# Mutating a nanobody against an HTH cro/C1-type domain

The starting design was a nanobody (VHH) of 126 residues, seated against a largely helical surface of an HTH cro/C1-type domain-containing protein. All structures and binding effects described here were computed, and only experiments could confirm them.

Target sequence: MAIRIHPSLHVHPGPWLRRQLVEPHGMNIKALAQHFGVSRQALSGLLNGHAKLSADMAIRFEKAFGVQADTLLRMQAAYDIAQARMHEDAIDVKRLVAA

Starting nanobody: QVQLVESGGGLVQAGGSLRLSCAASGNSFSINAAGWYRQTPGSQRELVATIFADDFEYAGNTNYVDSVKGRFTISGDNAKNTVYLQMSSLKPEDTAVYYCNLLVQYPDTGGFYEYWGQGTQVTVSS

Computed backbone of the complex, before any changes:
Amino acid sequence: MAIRIHPSLHVHPGPWLRRQLVEPHGMNIKALAQHFGVSRQALSGLLNGHAKLSADMAIRFEKAFGVQADTLLRMQAAYDIAQARMHEDAIDVKRLVAA
Amino acid sequence: QVQLVESGGGLVQAGGSLRLSCAASGNSFSINAAGWYRQTPGSQRELVATIFADDFEYAGNTNYVDSVKGRFTISGDNAKNTVYLQMSSLKPEDTAVYYCNLLVQYPDTGGFYEYWGQGTQVTVSS
């Protein structure tokens, strides 16, 4: 089986933030959580893709790293819709018909 | 689906300059963020620089690893779907395979996807 060079993946903002911003700075998660004024568990959950990005956390990243918070929130929304569409058939709602 | 083609690598003497390009092609996408990474044999890939699409035409929110600050400049051109890394004052330590990384959004679905280039070799001789 050949390994594809550029597989398309759904992008969660957390792991993306970890690779693009957090890891290059060399700060460990405990130190960054202290800088943000959040728990290490909250930050770790986000950076591992296990928790959603909140607006407050998006602003923390914007202030610390200069990334635009609205871009991060759009990534989270797109990820959430993609996940919901994976079980879309189980969301049984019919189109309402206009009179 | 987006395809990336990196170019501009090669052999250069220490103190020289190179400009790397990463051209993205495909249907109906926009680049939201870009980065350059580099890797030497036996080491993990390291981030070199990142830029966000809103900053392609402005000196703005760019991030550089400390070892390249002041020597490398990342930039982009939305009209050409191309991202650049201008490398100046090159050192033998900069020798590596350089990879571009793009975060793209498809307007029809709103989905965000991450793509990697195949890499371009940069060799800096002393």

Residues are numbered sequentially along each chain, without an antibody numbering scheme.

All three binding loops (CDRs) and part of the framework met the target. The nanobody's A33 in CDR1, F52 in CDR2 and L103 in CDR3 gathered around target W16, while its Y37, L47, T50 and N101 surrounded target Q20. In CDR3, F112 lay against target R74, M75 and A78 and made a backbone-to-backbone hydrogen bond with target V11. Next to it, Y113 rested on target L9 and H10, and E114 formed a salt bridge with target R19.

Each mutant was built from and compared with the baseline, the best design up to that point.

## F52V, G111Y and Y115N

Together, F52V, G111Y and Y115N left predicted binding about the same. The smaller V52 kept target V67 but no longer reached W16, whereas Y111 settled against target H10 and A78, where glycine had only grazed A78. Position 115 had no lasting contact in either form. The pose shifted, adding contacts from binder N32 and T50 but breaking F112's backbone bond to target V11. Gains and losses may have cancelled, and the starting design remained the baseline.

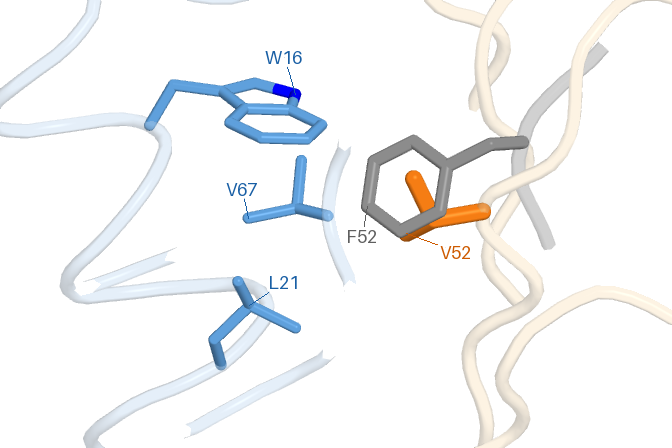
F52V is shown with target W16, L21 and V67, with the old side chain in gray, the new one in orange and target residues in blue. Here and below, any dashes link polar atoms that lie close in one sampled model; the text goes by what most predictions agree on, which may be fewer bonds.

## Q105E

The CDR3 mutation Q105E was predicted to strengthen binding. Glutamine had hardly reached target R74, but glutamate formed a salt bridge with it. The two side chains are nearly the same size, so the gain probably came from placing a negative charge beside the positive arginine. Q105E was carried forward.

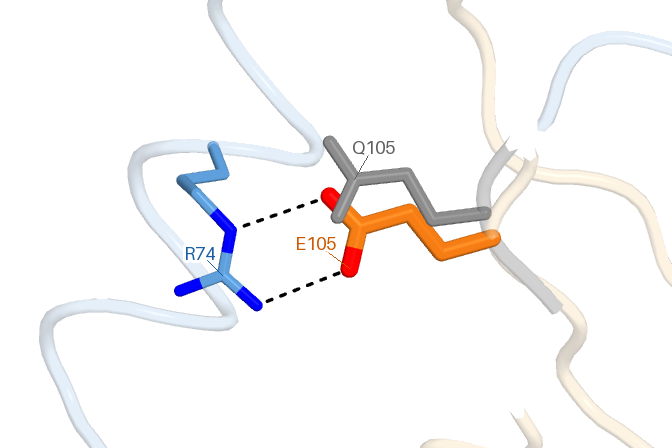
Q105E is shown beside target R74.

## F112Y

Adding a hydroxyl through F112Y weakened predicted binding. Tyrosine preserved phenylalanine's contacts with target R74 and M75 and its backbone bond to V11. Elsewhere, binder T50 gained contact with target Q20, but the new salt bridge from E105 to target R74 disappeared. The hydroxyl may have disturbed the arrangement around that arginine. The baseline kept F112.

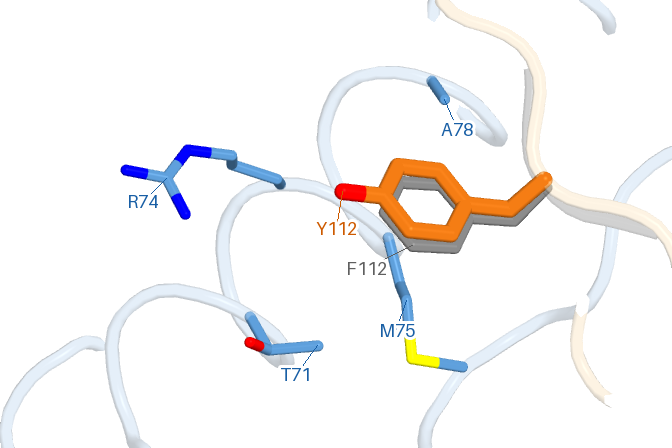
F112Y is shown with target T71, R74, M75 and A78.

## A33L

A33L, in CDR1, was also predicted to weaken binding. Alanine had touched target W16, and leucine reached both W16 and Q20. However, binder F52 lost its own contact with W16, and D54 no longer rested against target Q68. The larger side chain probably crowded its CDR2 neighbors, costing more than it added, and it was not retained.

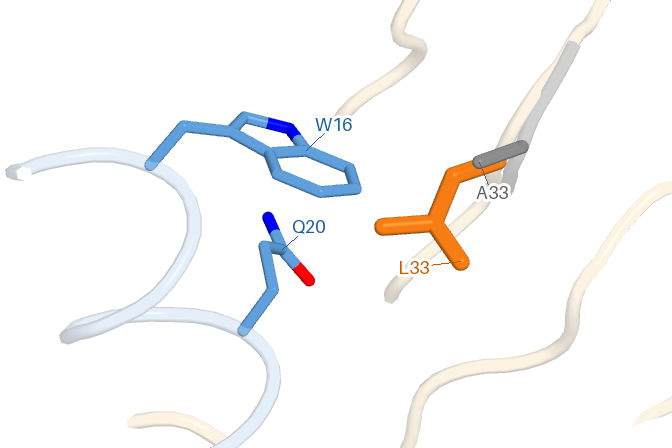
A33L is shown with target W16 and Q20.

## F52I, G111M and F112H

Combining F52I, G111M and F112H was predicted to weaken binding greatly. In the baseline, F52 had covered target W16, L21, G66 and V67, F112 had met R74 and M75, and G111 had skimmed A78. The mutant could not be placed reliably on the target, so its contacts were unknown. Losing both phenyl rings may have removed too much hydrophobic support, but no single mutation could be blamed. None was kept.

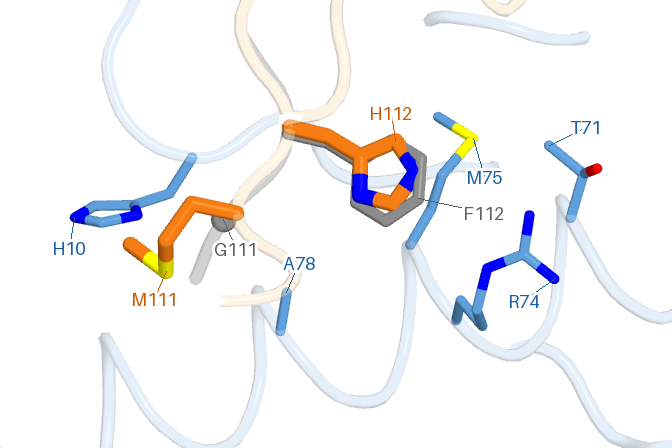
F112H and G111M are shown with target H10, T71, R74, M75 and A78.

## F112L

With F112L alone, predicted binding weakened. Leucine still touched target R74 and M75, but the backbone bond to V11 was lost, as was the packing of binder L103 against target V11 and of D54 against target Q68. Hydrophobicity alone seemed insufficient here, perhaps because the branched side chain seated the loop differently. F112 stayed in the baseline.

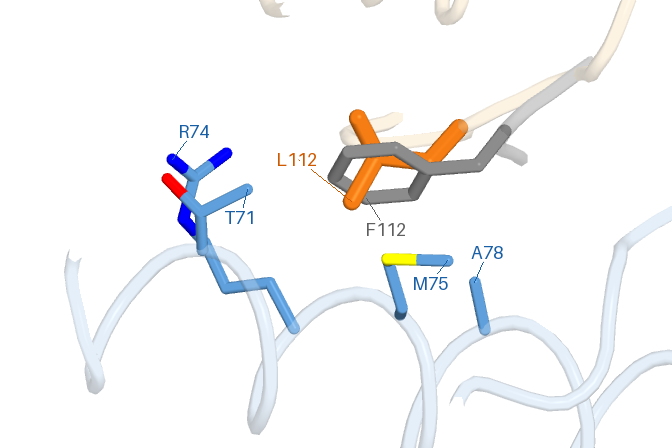
F112L is shown among target T71, R74, M75 and A78.

## D54E, E57D and E114D

The acidic swaps D54E, E57D and E114D made little difference to predicted binding. E54 stayed against target Q68 without aspartate's hydrogen bond, and position 57 made no steady contact before or after. The shorter D114 lost target W16 but kept V11 and the salt bridge with R19, while nearby contacts rearranged. Preserving the charges may have made these changes in length tolerable. The baseline was unchanged.

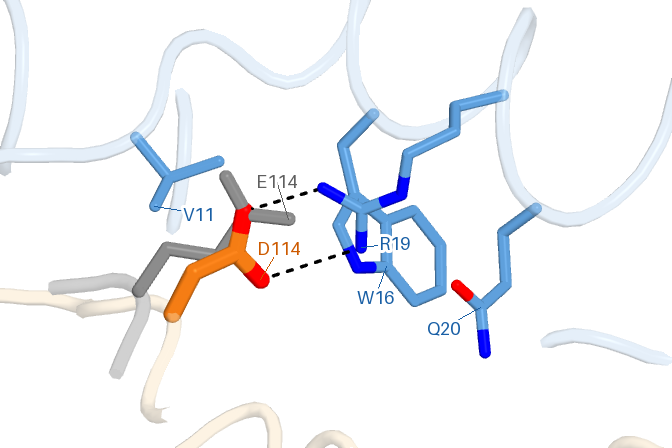
E114D is shown with target V11, W16, R19 and Q20.

## N32F, T50F and F112M

The mutant carrying N32F, T50F and F112M was predicted to strengthen binding. In CDR1, N32 had touched only target T71, whereas F32 spread across T71, R74 and M75. In CDR2, F50 lay against target W16 and L21, where threonine had merely brushed Q20 and L21. The flexible, unbranched M112 kept target M75 and the backbone bond to V11, exchanging R74 for A78.

The pose also shifted. Binder F52 traded target L21 for T71, and D54 left target Q68 for a salt bridge with R74. Better coverage of nonpolar surface was a plausible reason for the gain, though this mutant could not separate the contributions. All three mutations entered the baseline.

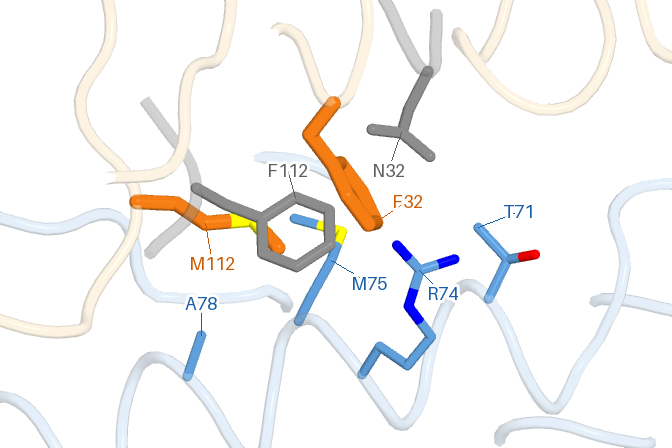
F112M and N32F are shown with target T71, R74, M75 and A78.

## E114K

Reversing a CDR3 charge with E114K sharply weakened predicted binding. Glutamate had formed a salt bridge with target R19, and with lysine no dependable pose emerged. The likely cause was the replacement of an attraction with a repulsion, consistent with the earlier tolerance of aspartate at this position. E114 was retained.

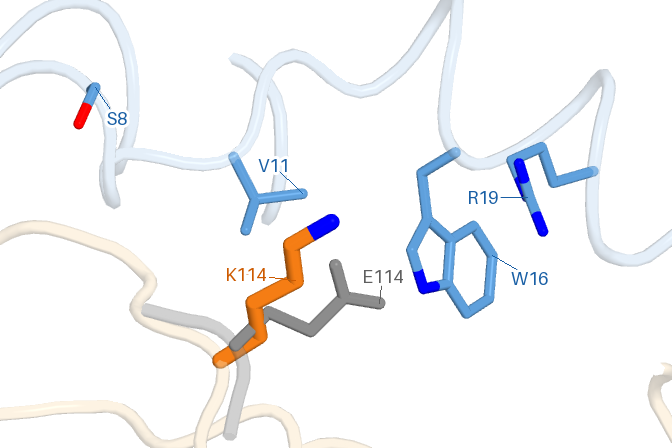
E114K is shown with target S8, V11, W16 and R19.

## Y113I

Y113I, in CDR3, was predicted to strengthen binding. Isoleucine maintained tyrosine's contacts with target L9 and H10 and also reached I5. A compact aliphatic side chain may have fitted the nonpolar patch formed by I5 and L9 better than a flat ring with a polar tip. This mutant became the baseline.

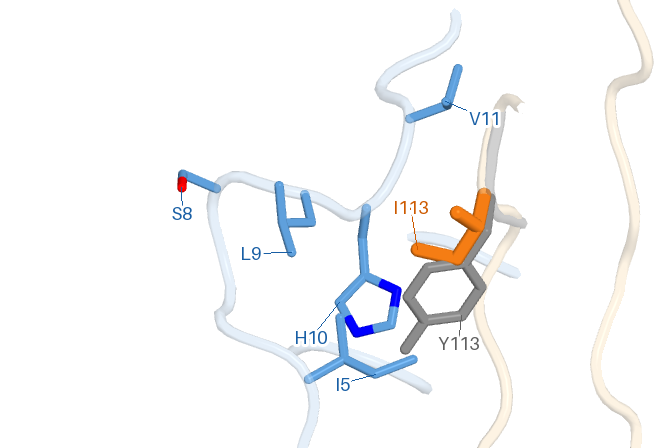
Y113I is shown with target I5, S8, L9, H10 and V11.

## D54E, G111W and I113L

Predicted binding was much weaker with D54E, G111W and I113L. E54 kept the salt bridge with target R74 and added contact with T71, while L113 touched the same residues as isoleucine. W111 leaned on target I5 and H10 but lost the backbone hydrogen bond that glycine by then made with A78. Neighboring M112 also lost its backbone bond to target V11.

Tryptophan may have distorted the loop, although tyrosine had been tolerated there in an earlier design and the other mutations could have contributed. The baseline stood.

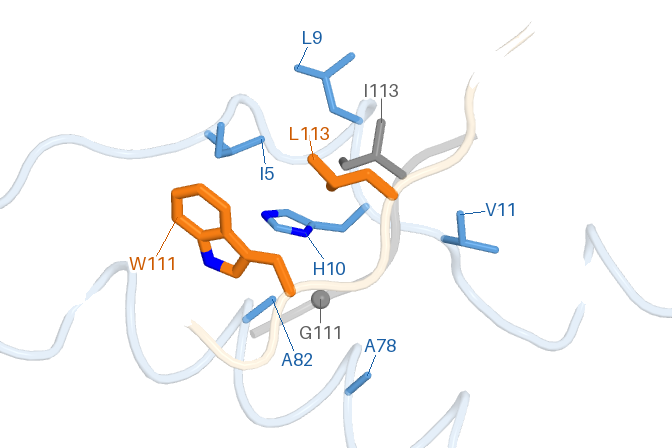
I113L and G111W are shown with target I5, L9, H10, V11, A78 and A82.

## D108R

The charge reversal D108R left predicted binding essentially unchanged. Both side chains at this CDR3 position made only glancing contact with target R85. Unlike E114, D108 had no salt bridge to lose, which probably explained why its charge mattered so little. The mutation was not carried forward.

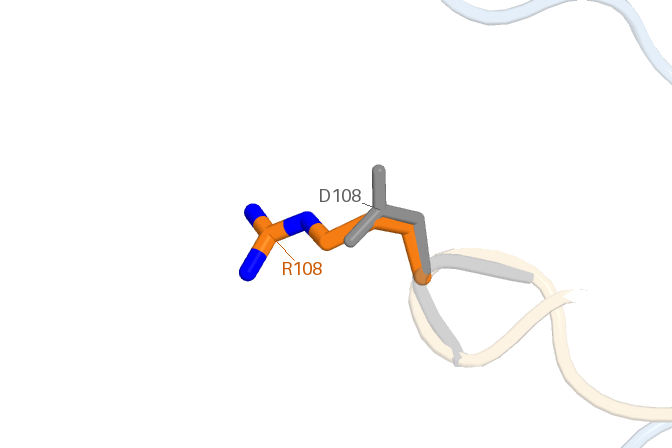
D108R is shown with no target residue close enough to be drawn.

## T109S

T109S, also in CDR3, had no appreciable effect on predicted binding. Threonine had lain at the fringe of target A82 and R85, and the backbone of S109 formed a hydrogen bond to R85. Such a bond at the rim of an interface competes with water and may have offered little net gain. The baseline kept T109.

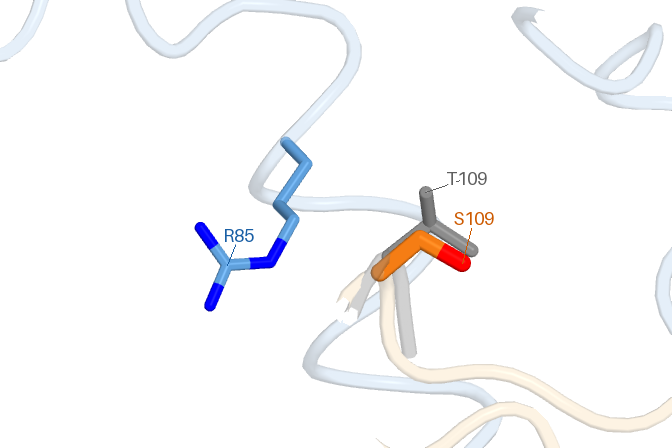
T109S is shown beside target R85.

## L103Y, D108F and I113V

The CDR3 mutations L103Y, D108F and I113V were together predicted to weaken binding severely. L103 had nestled against target V11 and W16, I113 had met I5, L9 and H10, and D108 had scarcely reached R85. No trustworthy pose was found for the mutant. Tyrosine might have been too bulky at 103, or valine too short at 113, but there were no new contacts to settle the question. All three were dropped.

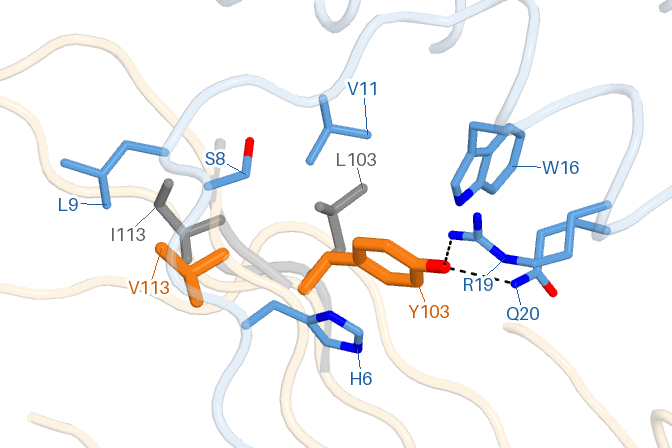
L103Y and I113V are shown with target H6, S8, L9, V11, W16, R19 and Q20.

## F50T, D54E and I113Y

F50T, D54E and I113Y, which included two returns to starting residues, greatly weakened predicted binding. T50 hydrogen-bonded to target Q20 in place of the ring's contacts with W16, Q20 and L21. E54 engaged target T71 but lost the salt bridge with R74. Y113 kept target I5 and H10 and added a hydrogen bond to H10, but let go of L9. The new polar contacts apparently failed to repay the lost packing and charge pairing, and the baseline held.

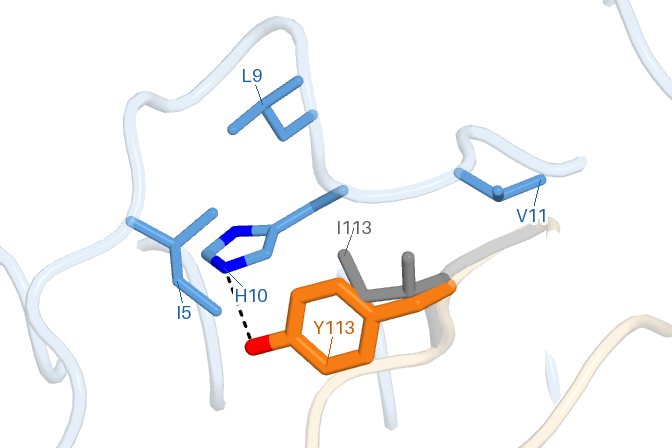
I113Y is shown with target I5, L9, H10 and V11.

## D54E

On its own, D54E left predicted binding about level with the baseline. The longer CDR2 side chain retained the salt bridge with target R74 and added packing and a hydrogen bond at T71, without evident benefit. D54E was therefore unlikely to have caused, by itself, the large losses in the combinations that contained it. D54 stayed.

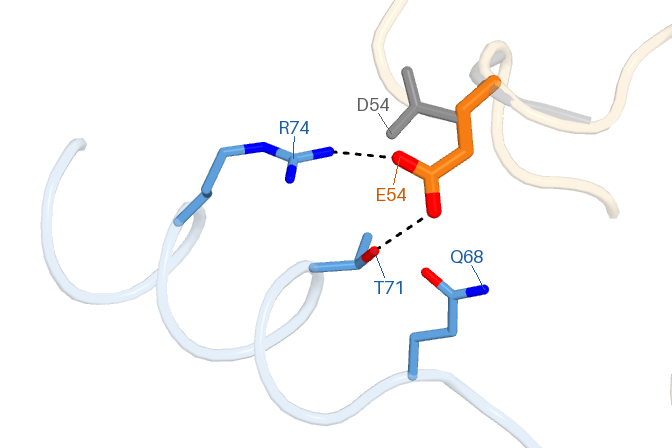
D54E is shown with target Q68, T71 and R74.

## F50T

The single reversion F50T was predicted to weaken binding. Threonine again offered a hydrogen bond to target Q20 in exchange for the ring's packing against W16, Q20 and L21. New contacts from binder A33, F52 and N61 did not make up the difference. This isolated a benefit of F50, probably from burying nonpolar surface. The loss was smaller than with D54E and I113Y added, consistent with a separate contribution from I113. F50 was kept.

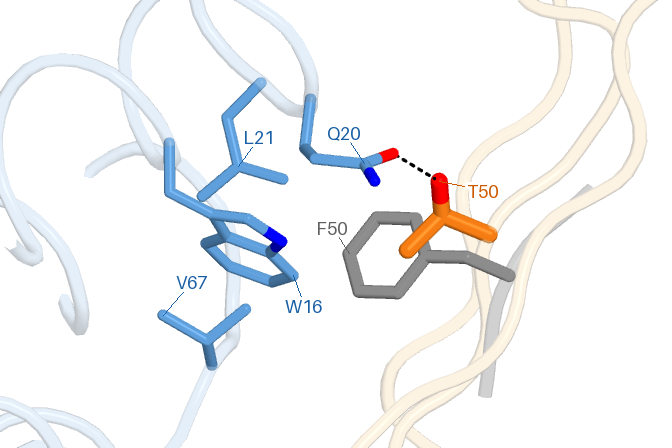
F50T is shown with target W16, Q20, L21 and V67.

## The final design

The best design carried N32F, T50F, Q105E, F112M and Y113I. It was predicted to bind far more strongly than the starting nanobody, and its interface was modelled with confidence.

Final nanobody: QVQLVESGGGLVQAGGSLRLSCAASGNSFSIFAAGWYRQTPGSQRELVAFIFADDFEYAGNTNYVDSVKGRFTISGDNAKNTVYLQMSSLKPEDTAVYYCNLLVEYPDTGGMIEYWGQGTQVTVSS

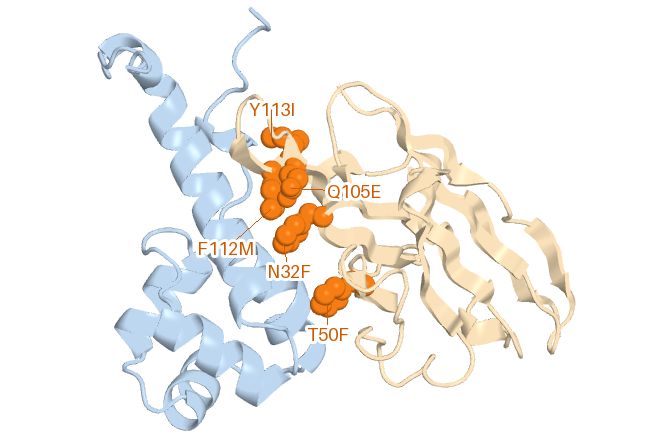
The whole final complex is shown with the target in pale blue, the binder in pale orange and the side chains that differ from the start as orange spheres.

## What this target wants from a binder

The predictions favored hydrophobic coverage of target W16 and its surroundings by binder F50, F52 and L103, with the clearest evidence for F50. They also favored isoleucine at binder position 113, against target I5, L9 and H10. Binder F32 and M112 covered the target helix from T71 to A78, though neither mutation was tested alone. Framework Y37 and L47 supported the interface at target Q20, and the backbones of G111 and M112 bonded to target A78 and V11.

Acidic side chains suited the target's arginines, with binder position 114 facing R19 and position 54 facing R74. Glutamate at 105 helped when introduced, although its bridge to R74 was not among the final contacts. The changes tried alone at the peripheral binder positions 108 and 109 mattered little.

The predictions argued against a positive charge at binder position 114, leucine at 33, threonine at 50, and tyrosine or leucine at 112. More tentatively, because they appeared only in combinations, they disfavored tryptophan at 111, tyrosine at 103, and the joint replacement of F52 with isoleucine and F112 with histidine.